Replacements in a nanobody against nickel superoxide dismutase

The site on this target, the nickel superoxide dismutase of Pseudomonadota, posed a problem of mixed chemistry. Its helices displayed carboxylates and arginines right beside exposed leucines, with a proline-rich loop nearby. A binder had to cover the nonpolar surface without leaving the neighbouring charges buried and unpaired.

The target sequence was: MFHKLLEKVDALVNFERASAHCDIPCKIYDPVSAQLAALSVIRFADLIEELNGENPAQLVRLVREKEIHAEKVKQEIRVIWGDYFKAPQIEKYPDVHELAHKIMMAGSACKQHTSRDKGVELLNLVNQFAEYFWSSKDVATYTATCPYPPAEQVVYPKLA

The starting nanobody was: QVQLVETGGGLVQPGGSLRLSCTASGYDFSKSLMNWVRQAPGKGLEWLSGIRKSGRPLFYVDSVKGRFTISRDNAKNTLYLQMNSLQPDDTAVYFCAREDFGFFTMIIRFYWGQGTQVTVSS

A model of the two together, with the target as the first chain:
């Protein structure tokens, strides 16, 4: 009885969290959310390395955040790949399905490992997906070092 | 209480070299990630390089790779930036930054020095 009350409260809280993202896309697609999440994975890998096995509670919190952000990359790419890339885009970028699958594998590797290199690999694949996305909208891109840590290469649209 | 004091800036000719120092106090320097950051006139901040507690460099931005070297001396609580082959577009205020990660808040705070001016000009 008390357990069922706690389940009802938890379901109400989870309903608010769940309704924020998946079910009401405004047809607004931008790979930047996936790129920022991949950059965050790299940051958490760096922080985990700096912890150097000290303070197990802090390690667990950093690993949790890394895995959350790695999963966010996968989910943001699944949304664009599943909802935006239709027959015309797929015909123009016939390897987009293979690229999306490589991103899923790289995201899973980031969840299972703490090395920075896995995060950089994930970012590079997400950047390639971003190039396909912008090119499909006839928007040119350029690559630059992001002006904040982890100071990695990011693909940006040329909007003006 | 946390204090970061940059020194070693100045005027230098193109192709010249400078070594910046950042002396830290008020915290355990040996347990912090440290960064060099610059701001050119009328520009935003540019993260140039970071360094691990161990003294192994974490990264360099492409514009300074091969020219700049980050290092630290934990016994002296001092961060260094060796800058070689300086060019006019390296003209900026250079800041030492301590990176502090609040594990309970999940917020990264930066503690900044006052900066030191580097001017590369004929």
């Amino acid at each position: 009885m008390f357990h069922k009350l706690l389940e009802k409260v938890d379901a109400l809280v989870n309903f608010e969290r769940a309704s924020a993202h998946c079910d009401i896309p405004c047809k607004i697609y931008d790979p930047v959310s996936a790129q920022l999440a991949a950059l965050s994975v790299i940051r958490f890998a760096d922080l985990i390395e700096e912890l150097n096995g000290e303070n197990p509670a802090q390690l667990v919190r950093l690993v949790r955040e890394k895995e959350i952000h790695a999963e966010k990359v996968k989910q943001e790419i699944r949304v664009i790949w599943g909802d935006y890339f239709k027959a015309p885009q797929i015909e123009k970028y016939p390897d987009v399905h293979e690229l999306a699958h490589k991103i899923m594998m790289a995201g899973s590797a980031c969840k299972q490992h703490t090395s920075r290199d896995k995060g950089v690999e994930l970012l590079n694949l997400v950047n390639q997906f971003a190039e396909y996305f912008w090119s499909s909208k006839d928007v040119a891109t350029y690559t630059a070092t992001c002006p904040y840590p982890p100071a990695e290469q990011v693909v940006y649209p040329k909007l003006a | 209480q946390v204090q970061l004091v940059e020194t070693g800036g100045g005027l230098v000719q193109p192709g010249g070299s400078l070594r910046l120092s950042c002396t830290a106090s008020g915290y355990d320097f040996s347990k912090s990630l440290m960064n060099w950051v610059r701001q050119a006139p009328g520009k935003g901040l540019e993260w140039l390089s970071g360094i691990r507690k161990s003294g192994r460099p974490l990264f360099y931005v492409d514009s300074v790779k091969g020219r700049f070297t980050i290092s630290r001396d934990n016994a002296k609580n001092t961060l260094y930036l060796q800058m070689n082959s300086l060019q006019p577009d390296d003209t900026a205020v250079y800041f030492c930054a301590r990176e502090d990660f609040g594990f309970f808040t999940m917020i990264i705070r930066f503690y900044w020095g006052q900066g030191t001016q580097v001017t590369v000009s004929s």

All structures and changes in binding came from a computer model that judged predicted interfaces, and none was measured. Numbering ran sequentially along each chain rather than by an antibody scheme. Each candidate carried replacements in the nanobody and was compared with the reference, the best design up to that point.

The first candidate was F59M+F103N. F59 in CDR2 had rested on target loop residue A151, while F103 in CDR3 had lain against target Q58 and L62, its backbone hydrogen-bonded to target R61. The pair was predicted to bind worse, and the starting design remained the reference. No reliable binding geometry emerged. Losing two aromatic rings probably cost packing, but their shares could not be separated.

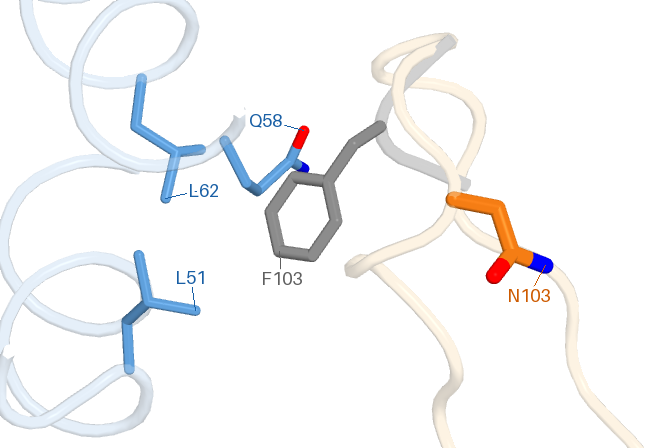
F103N is shown near target L51, Q58 and L62, with the old side chain gray, the new one orange and the target's residues blue. These views use one predicted model apiece and draw its polar contacts as dashes; the discussion ignores those that don't recur across predictions.

F104D changed the next CDR3 residue, which had hydrogen-bonded to target R61 through its backbone. The modelled interface improved, and this candidate became the reference. The aspartate only grazed R61, so direct contacts did not explain the gain. Possibly a ring with no steady packing partner was dispensable, and a negative charge suited the arginine's surroundings.

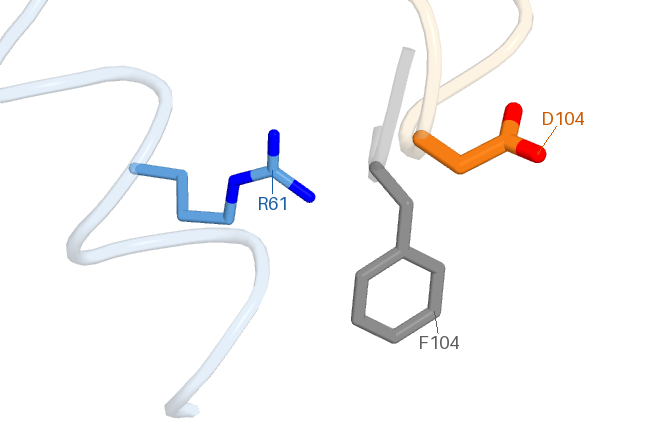
F104D is shown beside target R61.

L33R+D104T altered that aspartate together with L33 in CDR1, which had leaned on target E50. Predicted binding was far weaker, and the nanobody could not be placed with confidence. An arginine might seem a natural partner for E50, but target R43 and L47 also lay close and may have made a long cation unwelcome. The loss of the charge at binder position 104 could also have contributed.

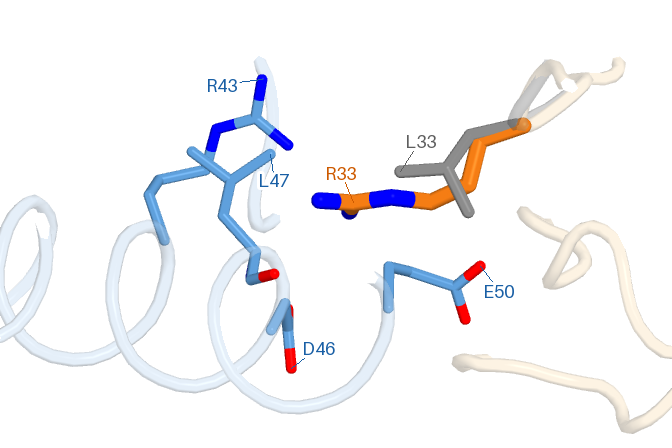
L33R is laid onto the earlier design's pose, among target R43, D46, L47 and E50.

In F59I+F103Y, the ring on target A151 became a branched aliphatic group, and the ring on target Q58 and L62 acquired a hydroxyl. This candidate was far inferior by the score, with no dependable pose to inspect. Isoleucine may have fitted the target loop poorly, or the hydroxyl may have lacked a partner near the target's leucines.

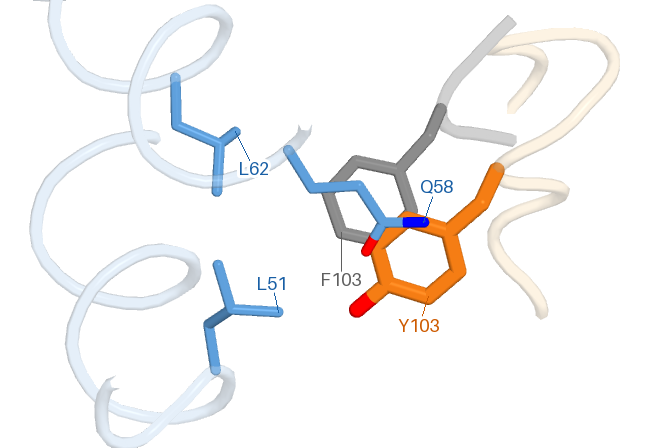
F103Y is superimposed on the earlier design's pose, with target L51, Q58 and L62.

F101W+F103Q changed two CDR3 rings at once. F101 had covered target L47 and L62, and F103 had shared L62 while also reaching target Q58. The combination was predicted to be harmful, and its contacts were uncertain. A larger indole and a polar amide plausibly matched this leucine patch less well, though either alone might have been responsible.

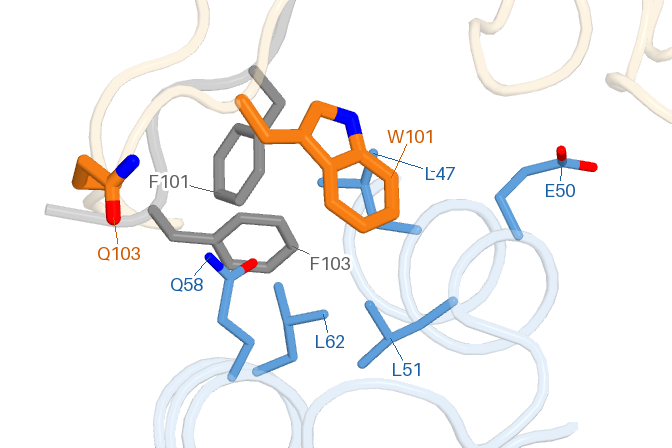
F101W+F103Q is shown with target L47, E50, L51, Q58 and L62.

F59I+E99A combined the isoleucine opposite target A151 with a truncation of E99, the CDR3 residue that had formed a salt bridge with target R43. The modelled interface deteriorated sharply, leaving no convincing arrangement of the chains. Alanine could not have balanced the arginine's charge, a likely cost, but F59I had also appeared in another poor candidate.

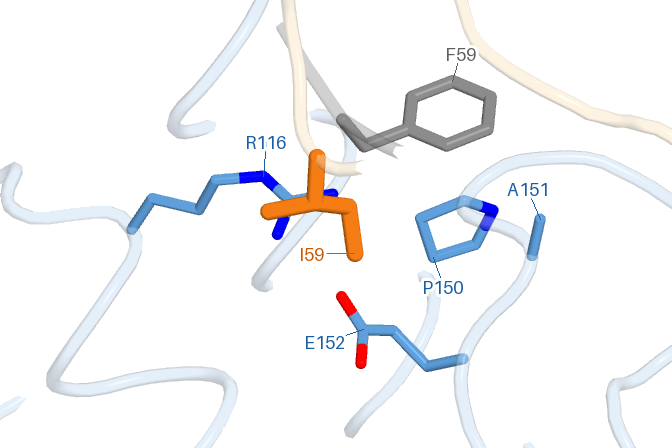
F59I is laid onto the earlier design's pose, near target R116, P150, A151 and E152.

F59L+D104Q put leucine in place of the ring on target A151 and a neutral amide in place of the aspartate skirting target R61. It was predicted to bind much worse and gave no trustworthy pose. Methionine, isoleucine and leucine at binder position 59 had now all accompanied losses. That suggested a preference for a flat ring against the target loop, although none was tested alone.

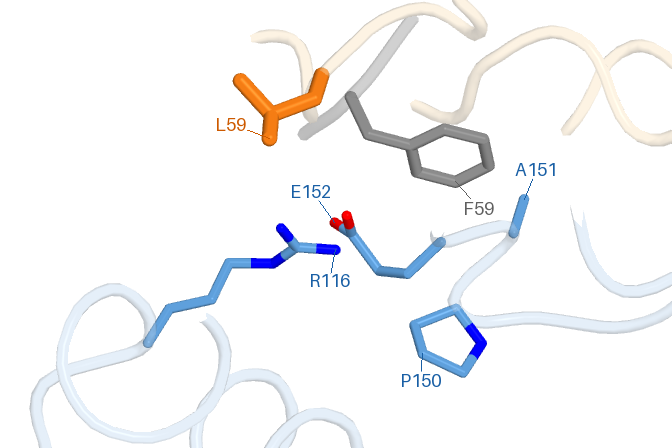
F59L is overlaid on the earlier design's pose, beside target R116, P150, A151 and E152.

F103G, on its own, removed the side chain that had lain against target Q58 and L62. Predicted binding was weaker. Glycine made only glancing contact with target Q58 and R61. Elsewhere, binder W47 exchanged its packing on target P147 for a hydrogen bond between their backbones, binder F59 reached target P149, and binder D62 hydrogen-bonded to target T145. These additions apparently did not repay the lost packing and the likely extra flexibility of CDR3.

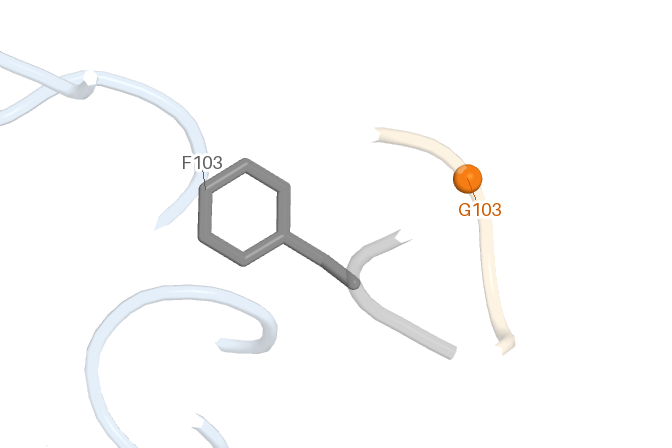
F103G is shown with the old binder laid onto the new pose.

R56T shortened a CDR2 arginine that had been paired with target E49. It was predicted to be harmless, but offered no advantage and was not kept. The threonine had no lasting contact with the target, the nanobody shifted, and binder R52 gained a salt bridge to target D46. One ion pair may simply have compensated for the other.

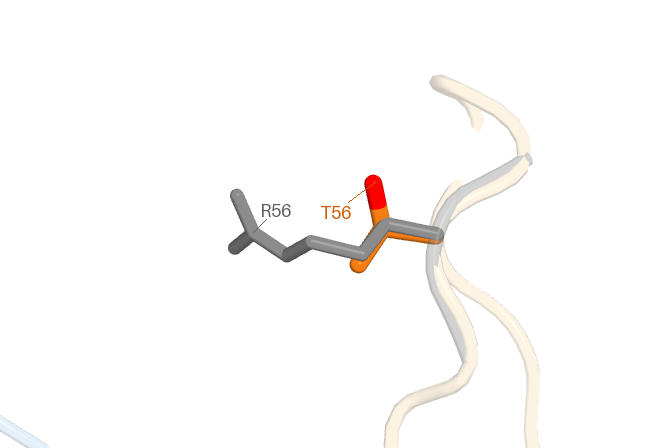
R56T is shown with the old binder superimposed on the new pose.

K53H+L58Q also lay in CDR2. K53 had packed against target E50 and hydrogen-bonded with it, including to its backbone, while L58 had rested on target D46. By the score this pair was far inferior, and its placement was unresolved. Histidine, shorter and mostly neutral, probably could not stand in for lysine on this acidic helix, though the glutamine may have carried its own cost.

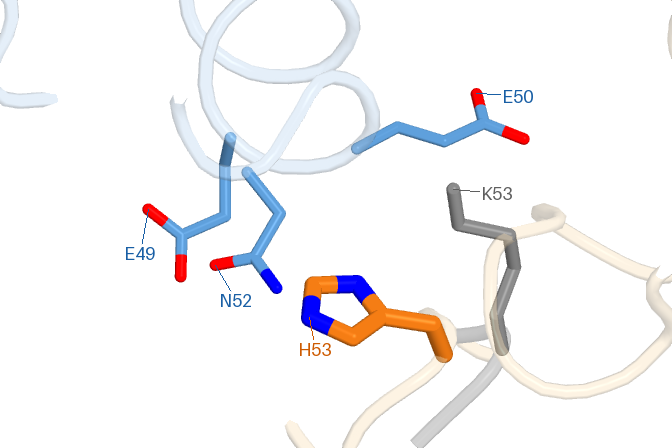
K53H is shown near target E49, E50 and N52.

M106Q replaced a CDR3 methionine that had lain along target R61 and E65. This single replacement was predicted to be very harmful, and no credible complex resulted. Because the two side chains are similar in length, polarity was the likelier cause. Arginine and glutamate have hydrocarbon stems, which a thioether can cover without the cost of stripping water from an amide.

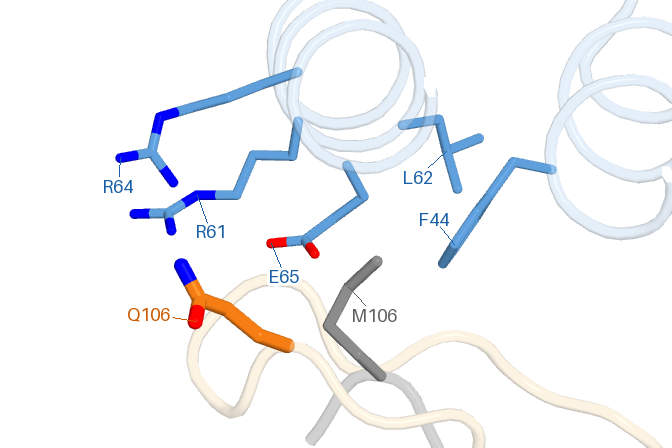
M106Q is shown among target F44, R61, L62, R64 and E65.

L33K+L58H exchanged the two leucines that had rested on target E50 and D46, respectively. The candidate was predicted to bind far worse, with no well-defined pose. As with arginine earlier, a positive charge at binder position 33 brought no evident reward for being near a glutamate. Nonpolar packing may have mattered more at one or both positions.

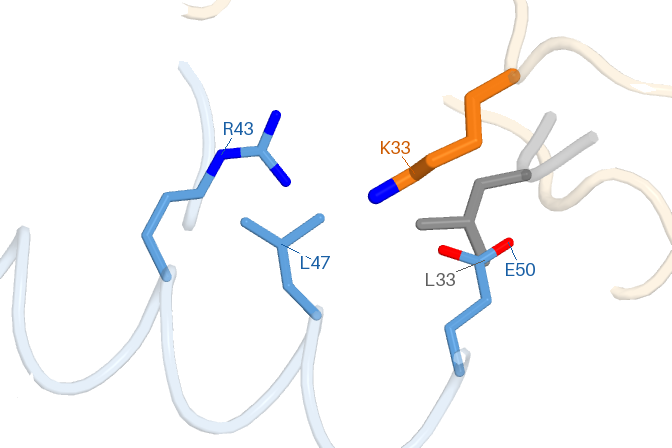
L33K is shown beside target R43, L47 and E50.

L58R, alone, placed a cation where leucine had touched target D46. The modelled interface deteriorated severely, and no new contacts could be assigned. Target R43 and R116 both lay near that aspartate, so an incoming arginine may have met repulsion and crowding that outweighed any attraction.

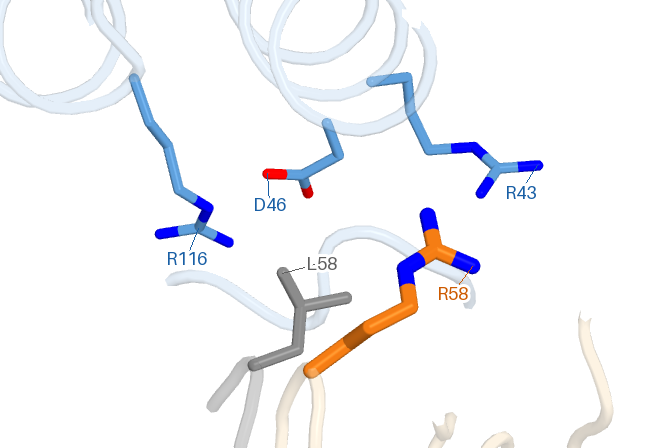
L58R is shown with target R43, D46 and R116.

R56V+I108Y removed the salt bridge to target E49 and enlarged a CDR3 isoleucine that had only brushed target R43. Predicted binding was essentially unchanged, so the reference still carried F104D alone. The valine found no stable partner, and binder R52 again paired with target D46. The tyrosine hydrogen-bonded to target R43 and packed against both it and target L47. Either gains and losses cancelled, or neither position mattered greatly.

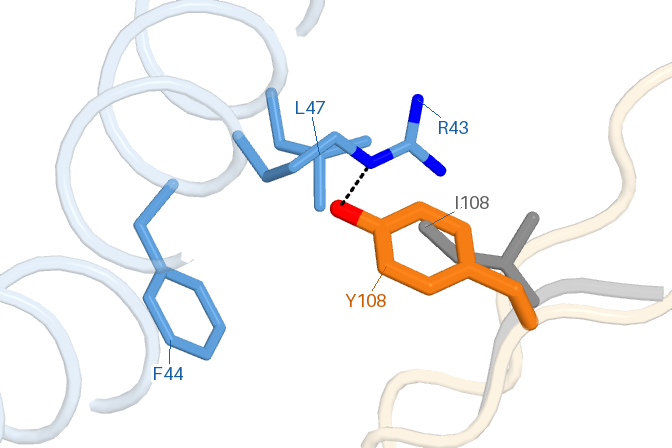
I108Y is shown near target R43, F44 and L47.

L58H changed the leucine on target D46 while leaving binder L33 intact. It was inferior by the score and yielded no reliable pose. With both histidine and arginine unfavourable alone, this position appeared to prefer a nonpolar side chain. The loss was smaller than for L33K+L58H, implying that the lysine had added harm of its own.

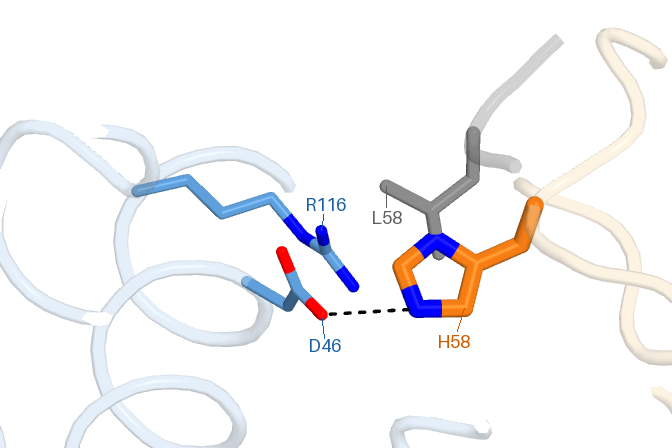
L58H is shown beside target D46 and R116.

L33M+N35Y altered two CDR1 residues, the leucine on target E50 and an asparagine with no persistent target contact. The pair was predicted to bind far better and became the reference. Methionine kept the packing on E50, and tyrosine just reached target R43 and P149. Binder R52 gained a salt bridge to target D46 and a hydrogen bond to its backbone. A flexible nonpolar chain and a larger ring may have seated the nanobody more snugly, but the modest contact changes did not fully explain so large a gain, and neither replacement was isolated.

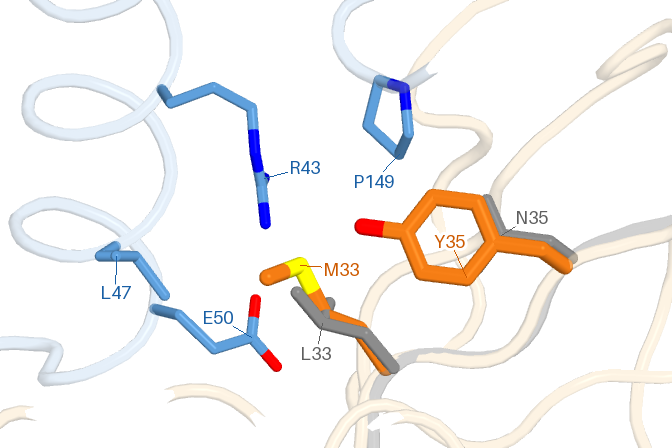
L33M+N35Y is shown among target R43, L47, E50 and P149.

R52L+F103T changed CDR2 and CDR3 together. R52 had formed salt bridges with target D46, E49 and E50, hydrogen-bonded to the aspartate's backbone and packed on both glutamates. F103 had by then settled on target A57 and Q58, keeping its backbone bond to target R61. The modelled interface improved, and both replacements were carried forward. Leucine preserved the packing on the glutamates, and the threonine's backbone hydrogen-bonded to target N55. Further hydrogen bonds joined the backbone of binder M33 to target E50, binder Y35 to target R43, and the backbone of binder G102 to target Q58. The salt bridges may have barely repaid the cost of burying the arginine, and threonine may have supported a loop shape that glycine did not. The credit could not be divided.

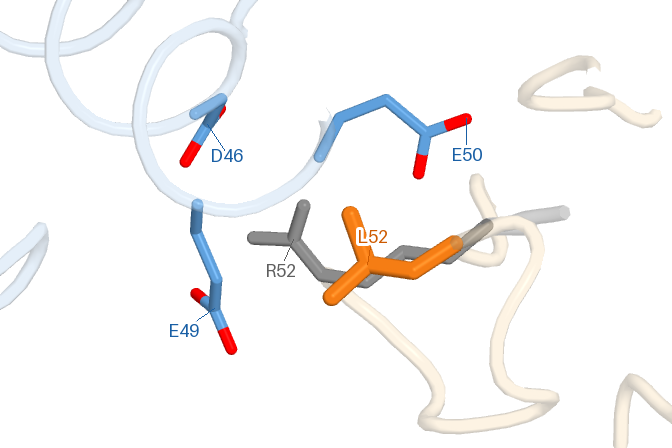
R52L is shown against target D46, E49 and E50.

The best design overall was L33M+N35Y+R52L+F103T+F104D. It was far superior to the start by the score, and its interface was predicted with confidence.

Its sequence was: QVQLVETGGGLVQPGGSLRLSCTASGYDFSKSMMYWVRQAPGKGLEWLSGILKSGRPLFYVDSVKGRFTISRDNAKNTLYLQMNSLQPDDTAVYFCAREDFGTDTMIIRFYWGQGTQVTVSS

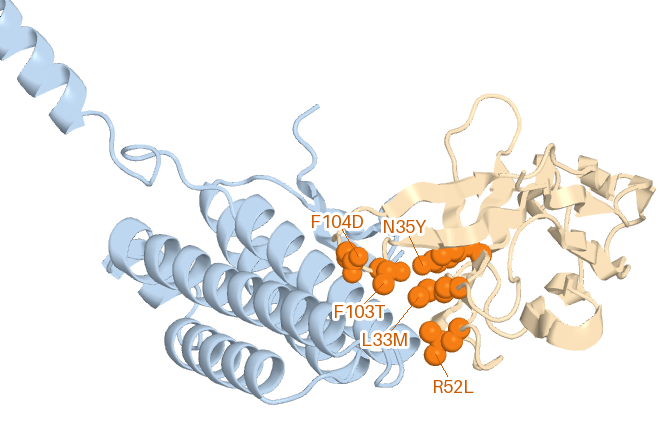
The whole final complex is shown with the target pale blue, the binder pale orange and the side chains that differ from the start as orange spheres.

Along the target's acidic helix, the predictions favored nonpolar packing from binder M33, L52 and L58. Charge was retained where binder K53 met target E50 and E54, and where binder E99, joined by the hydrogen bond from Y35, met target R43. The salt bridge from binder R56 was dispensable when tested with R52 present. In CDR3, the favored arrangement put hydrophobic F101 and I108 on target L47 and methionine at position 106 across target R61, L62 and E65. It had aspartate at 104, and backbone hydrogen bonds from G102, T103 and T105 to target N55 or Q58. On the target's proline-rich loop it kept the aromatic binder residues W47 and F59.

The predictions argued against a polar amide at binder position 106, arginine or histidine at 58, lysine at 33 and glycine at 103. Less firmly, since the evidence came from paired replacements, they argued against arginine at 33 and against disturbing K53, F59, E99 or F101. Several charged residues on this target were, in the model, better covered by a nonpolar side chain than met with the opposite charge.